# Nanobody mutations against a Nif11 domain-containing protein

The target is a Nif11 domain-containing protein from Desulfovibrionaceae.

Target sequence: MSIDDALAYMKRMREDPAFRTQVQALHDGDDQDAAWAFVKEQGYEFNFSEFLQAQQEDMESLTLATPQ

Starting nanobody, numbered sequentially along the chain: QVQLVESGGGSVQAGGSLRLSCAASGSVSNILSMGWFRQAPGKEREGVAALLRSSGLTYYADSVKGRFTVSLDNAKNTVYLQMNSLKPEDTALYYCAAWVILSVGGRPSGFFFYWGQGTQVTVSA

All structures and outcomes here come from computational predictions of the binding interface, not from measurements.

## Mutant 1: Leu52→Asp

Problem: The binder's Leu52, in CDR2, rests against target Gln55 and Met59. Could you check whether Leu52→Asp gives the target a stronger predicted partner than the starting design?

Solution: No, a far weaker one. The mutant finds no reliable binding position, probably because a charged carboxylate is a poor cover for methionine's greasy side chain.

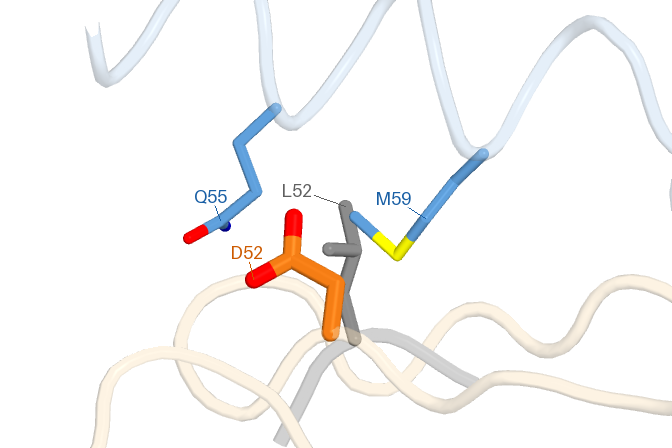
Leu52→Asp beside target Gln55 and Met59, with the old side chain gray, the new one orange and target residues blue. The close-ups each come from a single predicted structure, whose polar contacts are dashed; some don't hold up in repeat predictions, and the text doesn't count them.

## Mutant 2: Val104→Tyr

Problem: Binder Val104, in CDR3, touches target Gln32. Determine whether Val104→Tyr retains, exceeds or falls short of the predicted binding of the best design so far, still the starting one.

Solution: It roughly retains it and is set aside. Tyrosine meets the same glutamine, so its extra bulk apparently finds little to do.

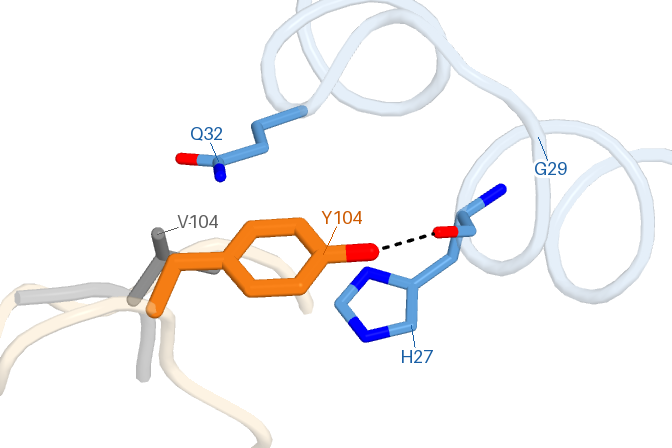
Val104→Tyr near target His27, Gly29 and Gln32.

## Mutant 3: Tyr59→Leu

Problem: Binder Tyr59, in CDR2, lies against target Met59 and Glu60. In your view, is Tyr59→Leu a gain or a loss for predicted binding?

Solution: Seemingly a large loss, with no dependable placement on the target. Leucine may lack the reach and polar tip that suit a surface combining methionine and glutamate.

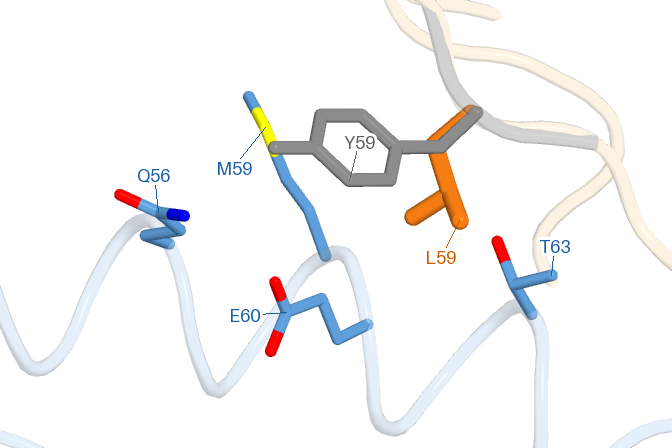
Tyr59→Leu, laid onto the earlier design's pose, near target Gln56, Met59, Glu60 and Thr63.

## Mutant 4: Ser33→Asn

Problem: Binder Ser33, in CDR1, hydrogen-bonds to target Gln55. Does Ser33→Asn make a stronger predicted partner than the best design so far?

Solution: No, a weaker one. Asparagine keeps the bond and reaches target Met59, but binder Leu52 loses target Gln55, and binder Tyr114 trades its hydrogen bond to target Gln24 for simple contact. The larger side chain may crowd its neighbors.

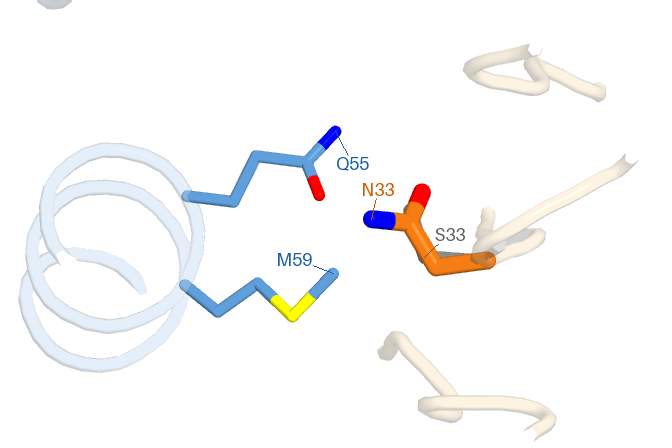
Ser33→Asn beside target Gln55 and Met59.

## Mutant 5: Phe111→Pro

Problem: Binder Phe111, in CDR3, nestles among target Trp36, Phe46, Phe48 and Phe51, while its backbone hydrogen-bonds to target Tyr9. Determine how the predicted binding of Phe111→Pro compares with that of the best design so far.

Solution: It about matches it and is not kept. Proline preserves the backbone bond and the Trp36 and Phe51 contacts, but leaves Phe46 and Phe48. Binder Phe112 and Tyr114 also lose interactions with target Gln24. New contacts may compensate: binder Leu32, Leu52 and Tyr59 reach target Phe48, Gln56 and Thr63, respectively.

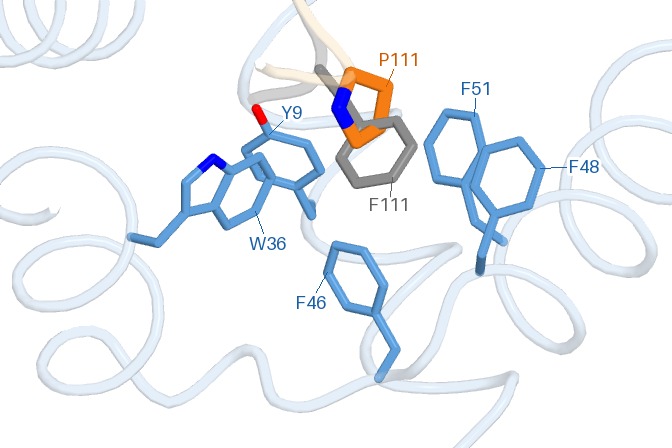
Phe111→Pro among target Tyr9, Trp36, Phe46, Phe48 and Phe51.

## Mutant 6: Tyr59→Arg

Problem: Binder Tyr59 covers target Met59 and Glu60. Would you call Tyr59→Arg a predicted gain or loss for binding?

Solution: Seemingly neither, so tyrosine stays. Arginine keeps those contacts, adds target Leu62 and Thr63, and forms a salt bridge with Glu60. Since leucine fares so poorly, this position probably wants a long side chain with a polar end.

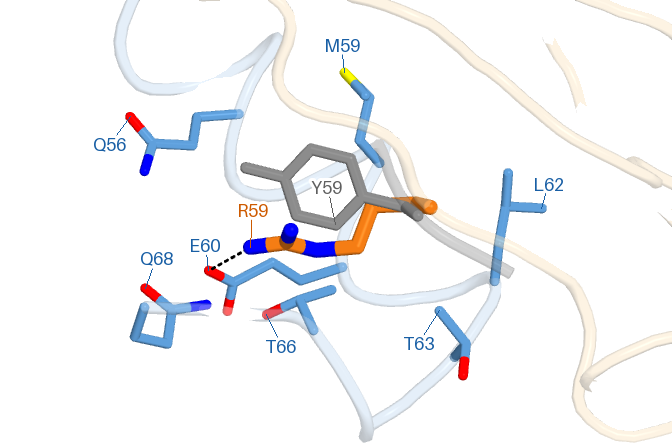
Tyr59→Arg near target Met59, Glu60, Leu62 and Thr63.

## Mutant 7: Pro108→Val and Phe113→Ala

Problem: In the binder's CDR3, Pro108 grazes target Trp36 and Phe48, and Phe113 presses on target Met13 and Arg14. Do Pro108→Val and Phe113→Ala together give a stronger predicted partner?

Solution: No, a weaker one. Valine makes no lasting contact, and alanine only brushes Met13. Binder Phe112 gains target Met13 but loses His27, binder Leu32 gains target Leu52, and the hydrogen bonds from binder Ser109 and Tyr114 disappear. Losing the ring at 113 is a plausible cause, but the mutations' effects cannot be separated.

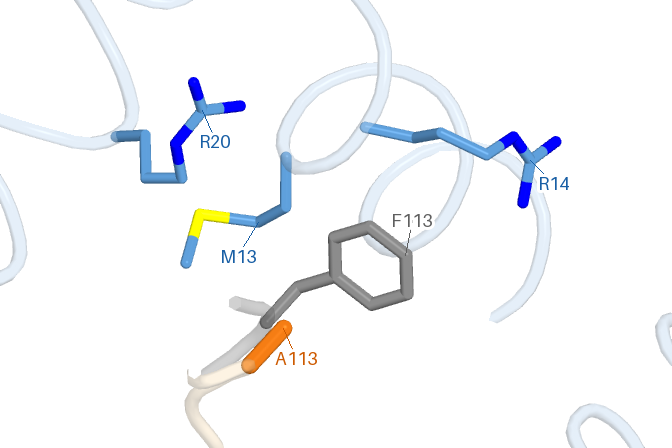
Phe113→Ala near target Met13, Arg14 and Arg20.

## Mutant 8: Ser33→Leu

Problem: Binder Ser33 offers its hydroxyl to target Gln55. Determine whether Ser33→Leu retains, exceeds or falls short of the predicted binding of the best design so far.

Solution: It falls far short, and the modelled complex is unreliable. Leucine adds bulk and has no side-chain group for hydrogen bonding. Together with asparagine's result, this suggests a site suited to something small and polar.

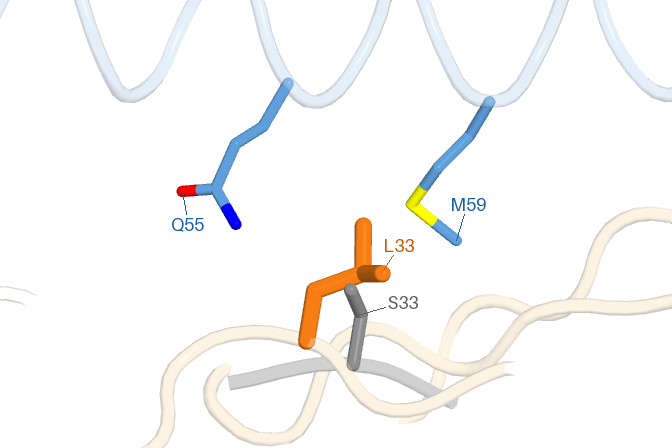
Ser33→Leu beside target Gln55 and Met59.

## Mutant 9: Ile101→Tyr and Leu102→Phe

Problem: In the binder's CDR3, Ile101 touches target Phe48 and Leu102 touches target His27. Are Ile101→Tyr and Leu102→Phe together a gain or a loss for predicted binding?

Solution: Seemingly a gain, and both are carried forward. Each new ring keeps its predecessor's partner. Binder Tyr59, Phe112 and Tyr114 add packing against target Thr63, Ala35 and Gln24, respectively, while binder Ser109 loses its hydrogen bond to His27. Broader ring-to-ring contact may explain the gain, though neither mutation can be credited alone.

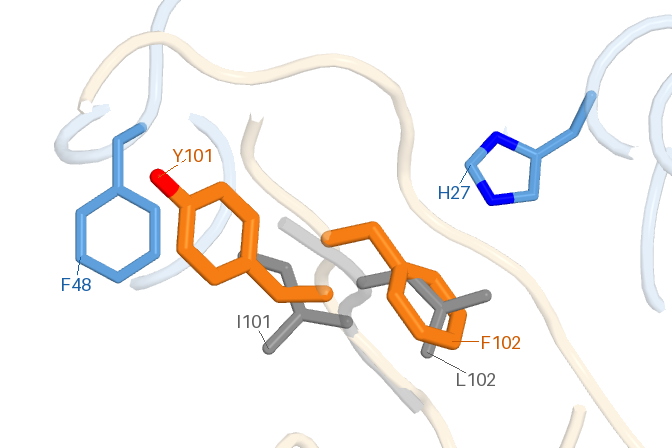
Ile101→Tyr and Leu102→Phe with target Phe48 and His27.

## Mutant 10: Phe112→Leu

Problem: Binder Phe112, in CDR3, now contacts target Val23, Gln24, His27 and Ala35. Could you check whether Phe112→Leu makes a stronger predicted partner than the best design so far?

Solution: Yes, a stronger one, and it is adopted. In this model leucine holds only His27, so the contacts do not explain the improvement. A smaller hydrophobic side chain may simply fit more easily.

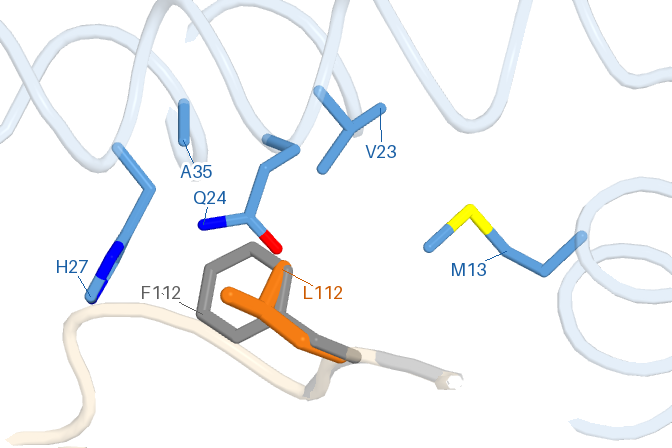
Phe112→Leu near target Val23, Gln24, His27 and Ala35.

## Mutant 11: Phe113→Asp

Problem: Binder Phe113 sits against target Met13, Arg14 and Arg20. Determine whether Phe113→Asp retains, exceeds or falls short of the predicted binding of the best design so far.

Solution: It falls far short. Aspartate merely skims Arg20, and binder Phe37 loses target Arg14. Despite the nearby positive charges, this patch appears to need a large nonpolar surface against methionine and the arginines' carbon chains, consistent with the earlier alanine-containing mutant.

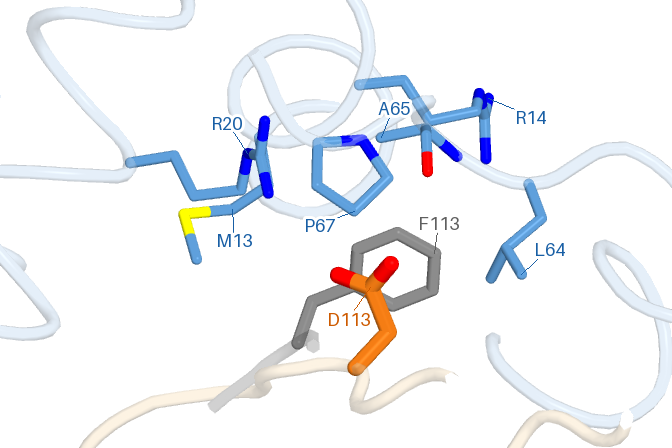
Phe113→Asp near target Met13, Arg14 and Arg20.

## Mutant 12: Val104→Asn

Problem: Binder Val104 leans on target Gln32. In your view, is Val104→Asn a predicted gain or loss for binding?

Solution: Seemingly a wash, so valine stays. Asparagine hydrogen-bonds to Gln32, but that bond may do little more than replace bonds to water.

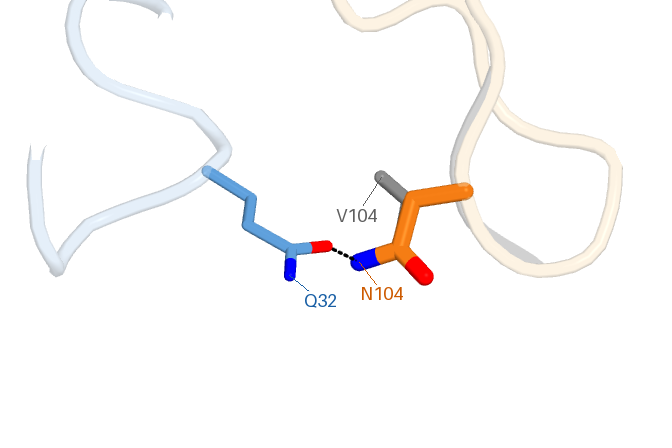
Val104→Asn beside target Gln32.

## Mutant 13: Leu57→Thr and Val104→Tyr

Problem: Binder Leu57, in CDR2, has no persistent contact with the target, while Val104 meets target Gln32. Do Leu57→Thr and Val104→Tyr together give a stronger predicted partner?

Solution: No, an equivalent one, and neither is kept. Threonine also stays clear of the target and tyrosine touches Gln32, so the interface seems little changed.

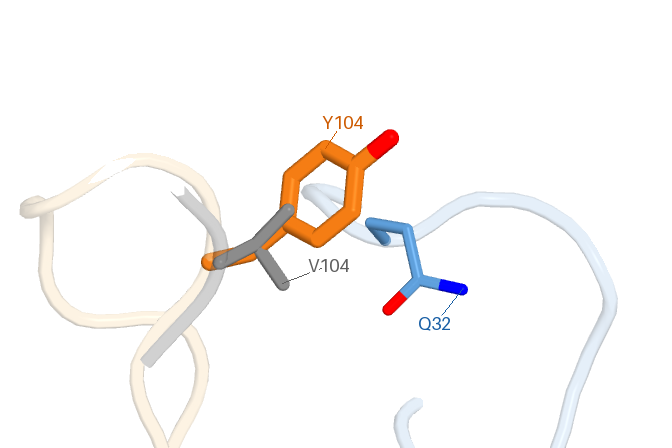
Val104→Tyr beside target Gln32.

## Mutant 14: Phe111→Tyr

Problem: Binder Phe111 lies among target Trp36, Phe46, Phe48 and Phe51, with a backbone hydrogen bond to target Tyr9. Determine whether Phe111→Tyr retains, exceeds or falls short of the predicted binding of the best design so far.

Solution: It exceeds it and is carried forward. Tyrosine preserves all those interactions and adds a hydrogen bond to the backbone of Phe48. Proline's result suggests that an aromatic ring is not essential here, but this one probably helps by placing a hydroxyl within reach of the target's backbone.

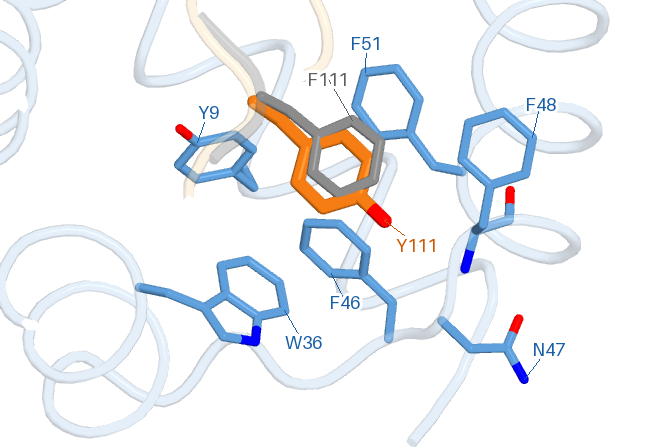
Phe111→Tyr among target Tyr9, Trp36, Phe46, Phe48 and Phe51.

## Mutant 15: Leu32→Ile

Problem: Binder Leu32, in CDR1, rests on target Phe48 and Phe51. Would you call Leu32→Ile a gain or a loss for predicted binding?

Solution: Seemingly neither, and leucine remains. Isoleucine keeps Phe51 but loses Phe48. That loss may cost little because binder Tyr101 and Tyr111 also cover Phe48.

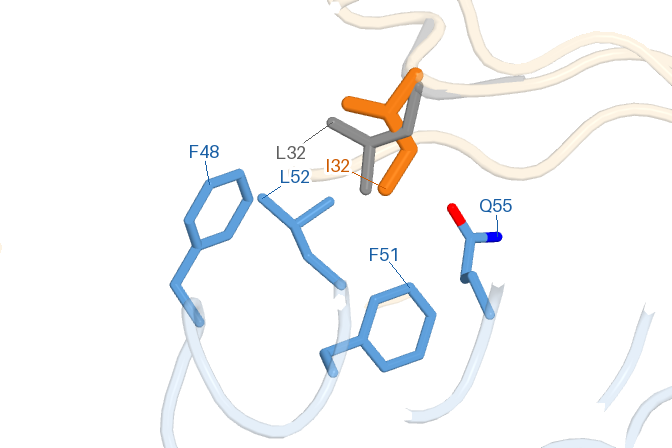
Leu32→Ile near target Phe48 and Phe51.

## Mutant 16: Asn30→Ser and Val104→Tyr

Problem: Binder Asn30, in CDR1, does not consistently touch the target, while Val104 contacts target Gln32. Do Asn30→Ser and Val104→Tyr together make a stronger predicted partner?

Solution: No, a comparable one, and both are set aside. Serine makes no regular contact either, and tyrosine takes valine's place against Gln32, apparently offering the target nothing new.

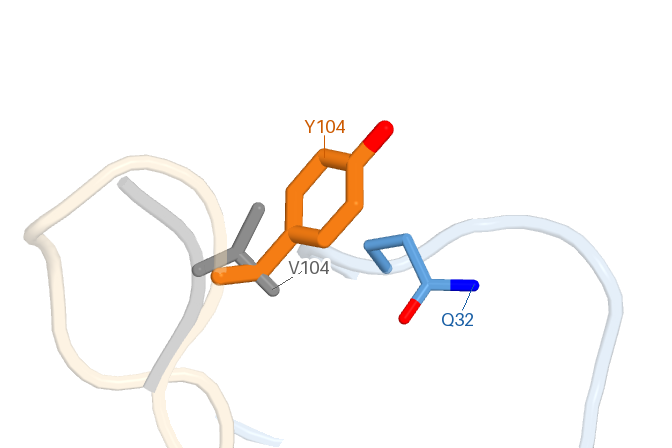
Val104→Tyr next to target Gln32.

## Mutant 17: Val104→Tyr

Problem: Binder Val104 touches target Gln32 in the best design so far, which now includes Tyr111. Determine how Val104→Tyr alone affects predicted binding.

Solution: Binding is expected to stay about level, so valine remains. Tyrosine again contacts only Gln32, suggesting a tolerant position at the interface's edge.

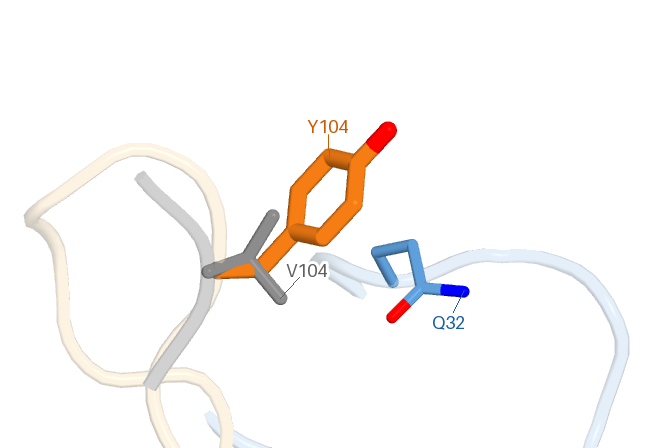
Val104→Tyr with target Gln32.

## The best design overall

Mutant 14 is the best design, carrying Ile101→Tyr, Leu102→Phe, Phe111→Tyr and Phe112→Leu, all in CDR3. Its interface is modelled with confidence, and its predicted binding is far better than the starting design's.

Final sequence: QVQLVESGGGSVQAGGSLRLSCAASGSVSNILSMGWFRQAPGKEREGVAALLRSSGLTYYADSVKGRFTVSLDNAKNTVYLQMNSLKPEDTALYYCAAWVYFSVGGRPSGYLFYWGQGTQVTVSA

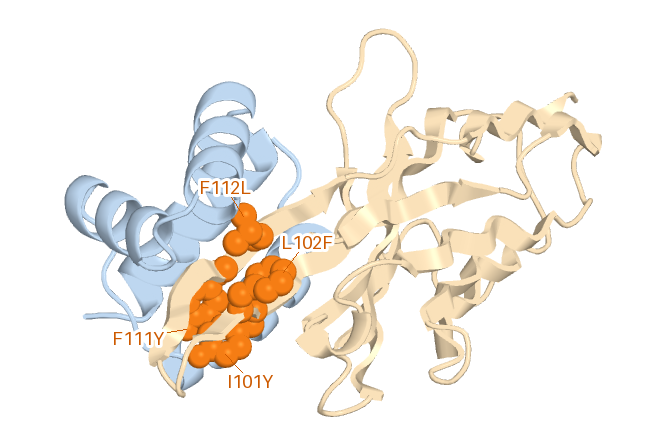
The whole final complex, with the target pale blue, the binder pale orange and side chains that differ from the start as orange spheres.

## What this target wants from a binder

The predictions favor a largely hydrophobic CDR3 laid across the target's helices. Binder Tyr111 suits the aromatic cluster of target Trp36, Phe46, Phe48 and Phe51, where it also hydrogen-bonds. Leucine is preferred to phenylalanine at binder 112, contacting target Val23, Gln24 and His27 in the final model. Rings at binder 101 and 102 are favored as a pair, against target Phe48 and His27. Binder 113 appears to need a large nonpolar side chain over target Met13 and Arg14.

Around target Gln55, Met59 and Glu60, the predictions favor a small polar residue at binder 33, a hydrophobic one at 52, and a long, polar-tipped one at 59. Binder Trp99, against target Tyr9, Met10, Met13 and Phe51, and binder Arg107, salt-bridged to target Asp33, also support the modelled interface, though neither is varied.

The predictions argue against aspartate at binder 52 or 113, extra bulk at 33, and leucine at 59. Changes at 104 make little difference, and an added hydrogen bond or salt bridge does not by itself ensure stronger predicted binding.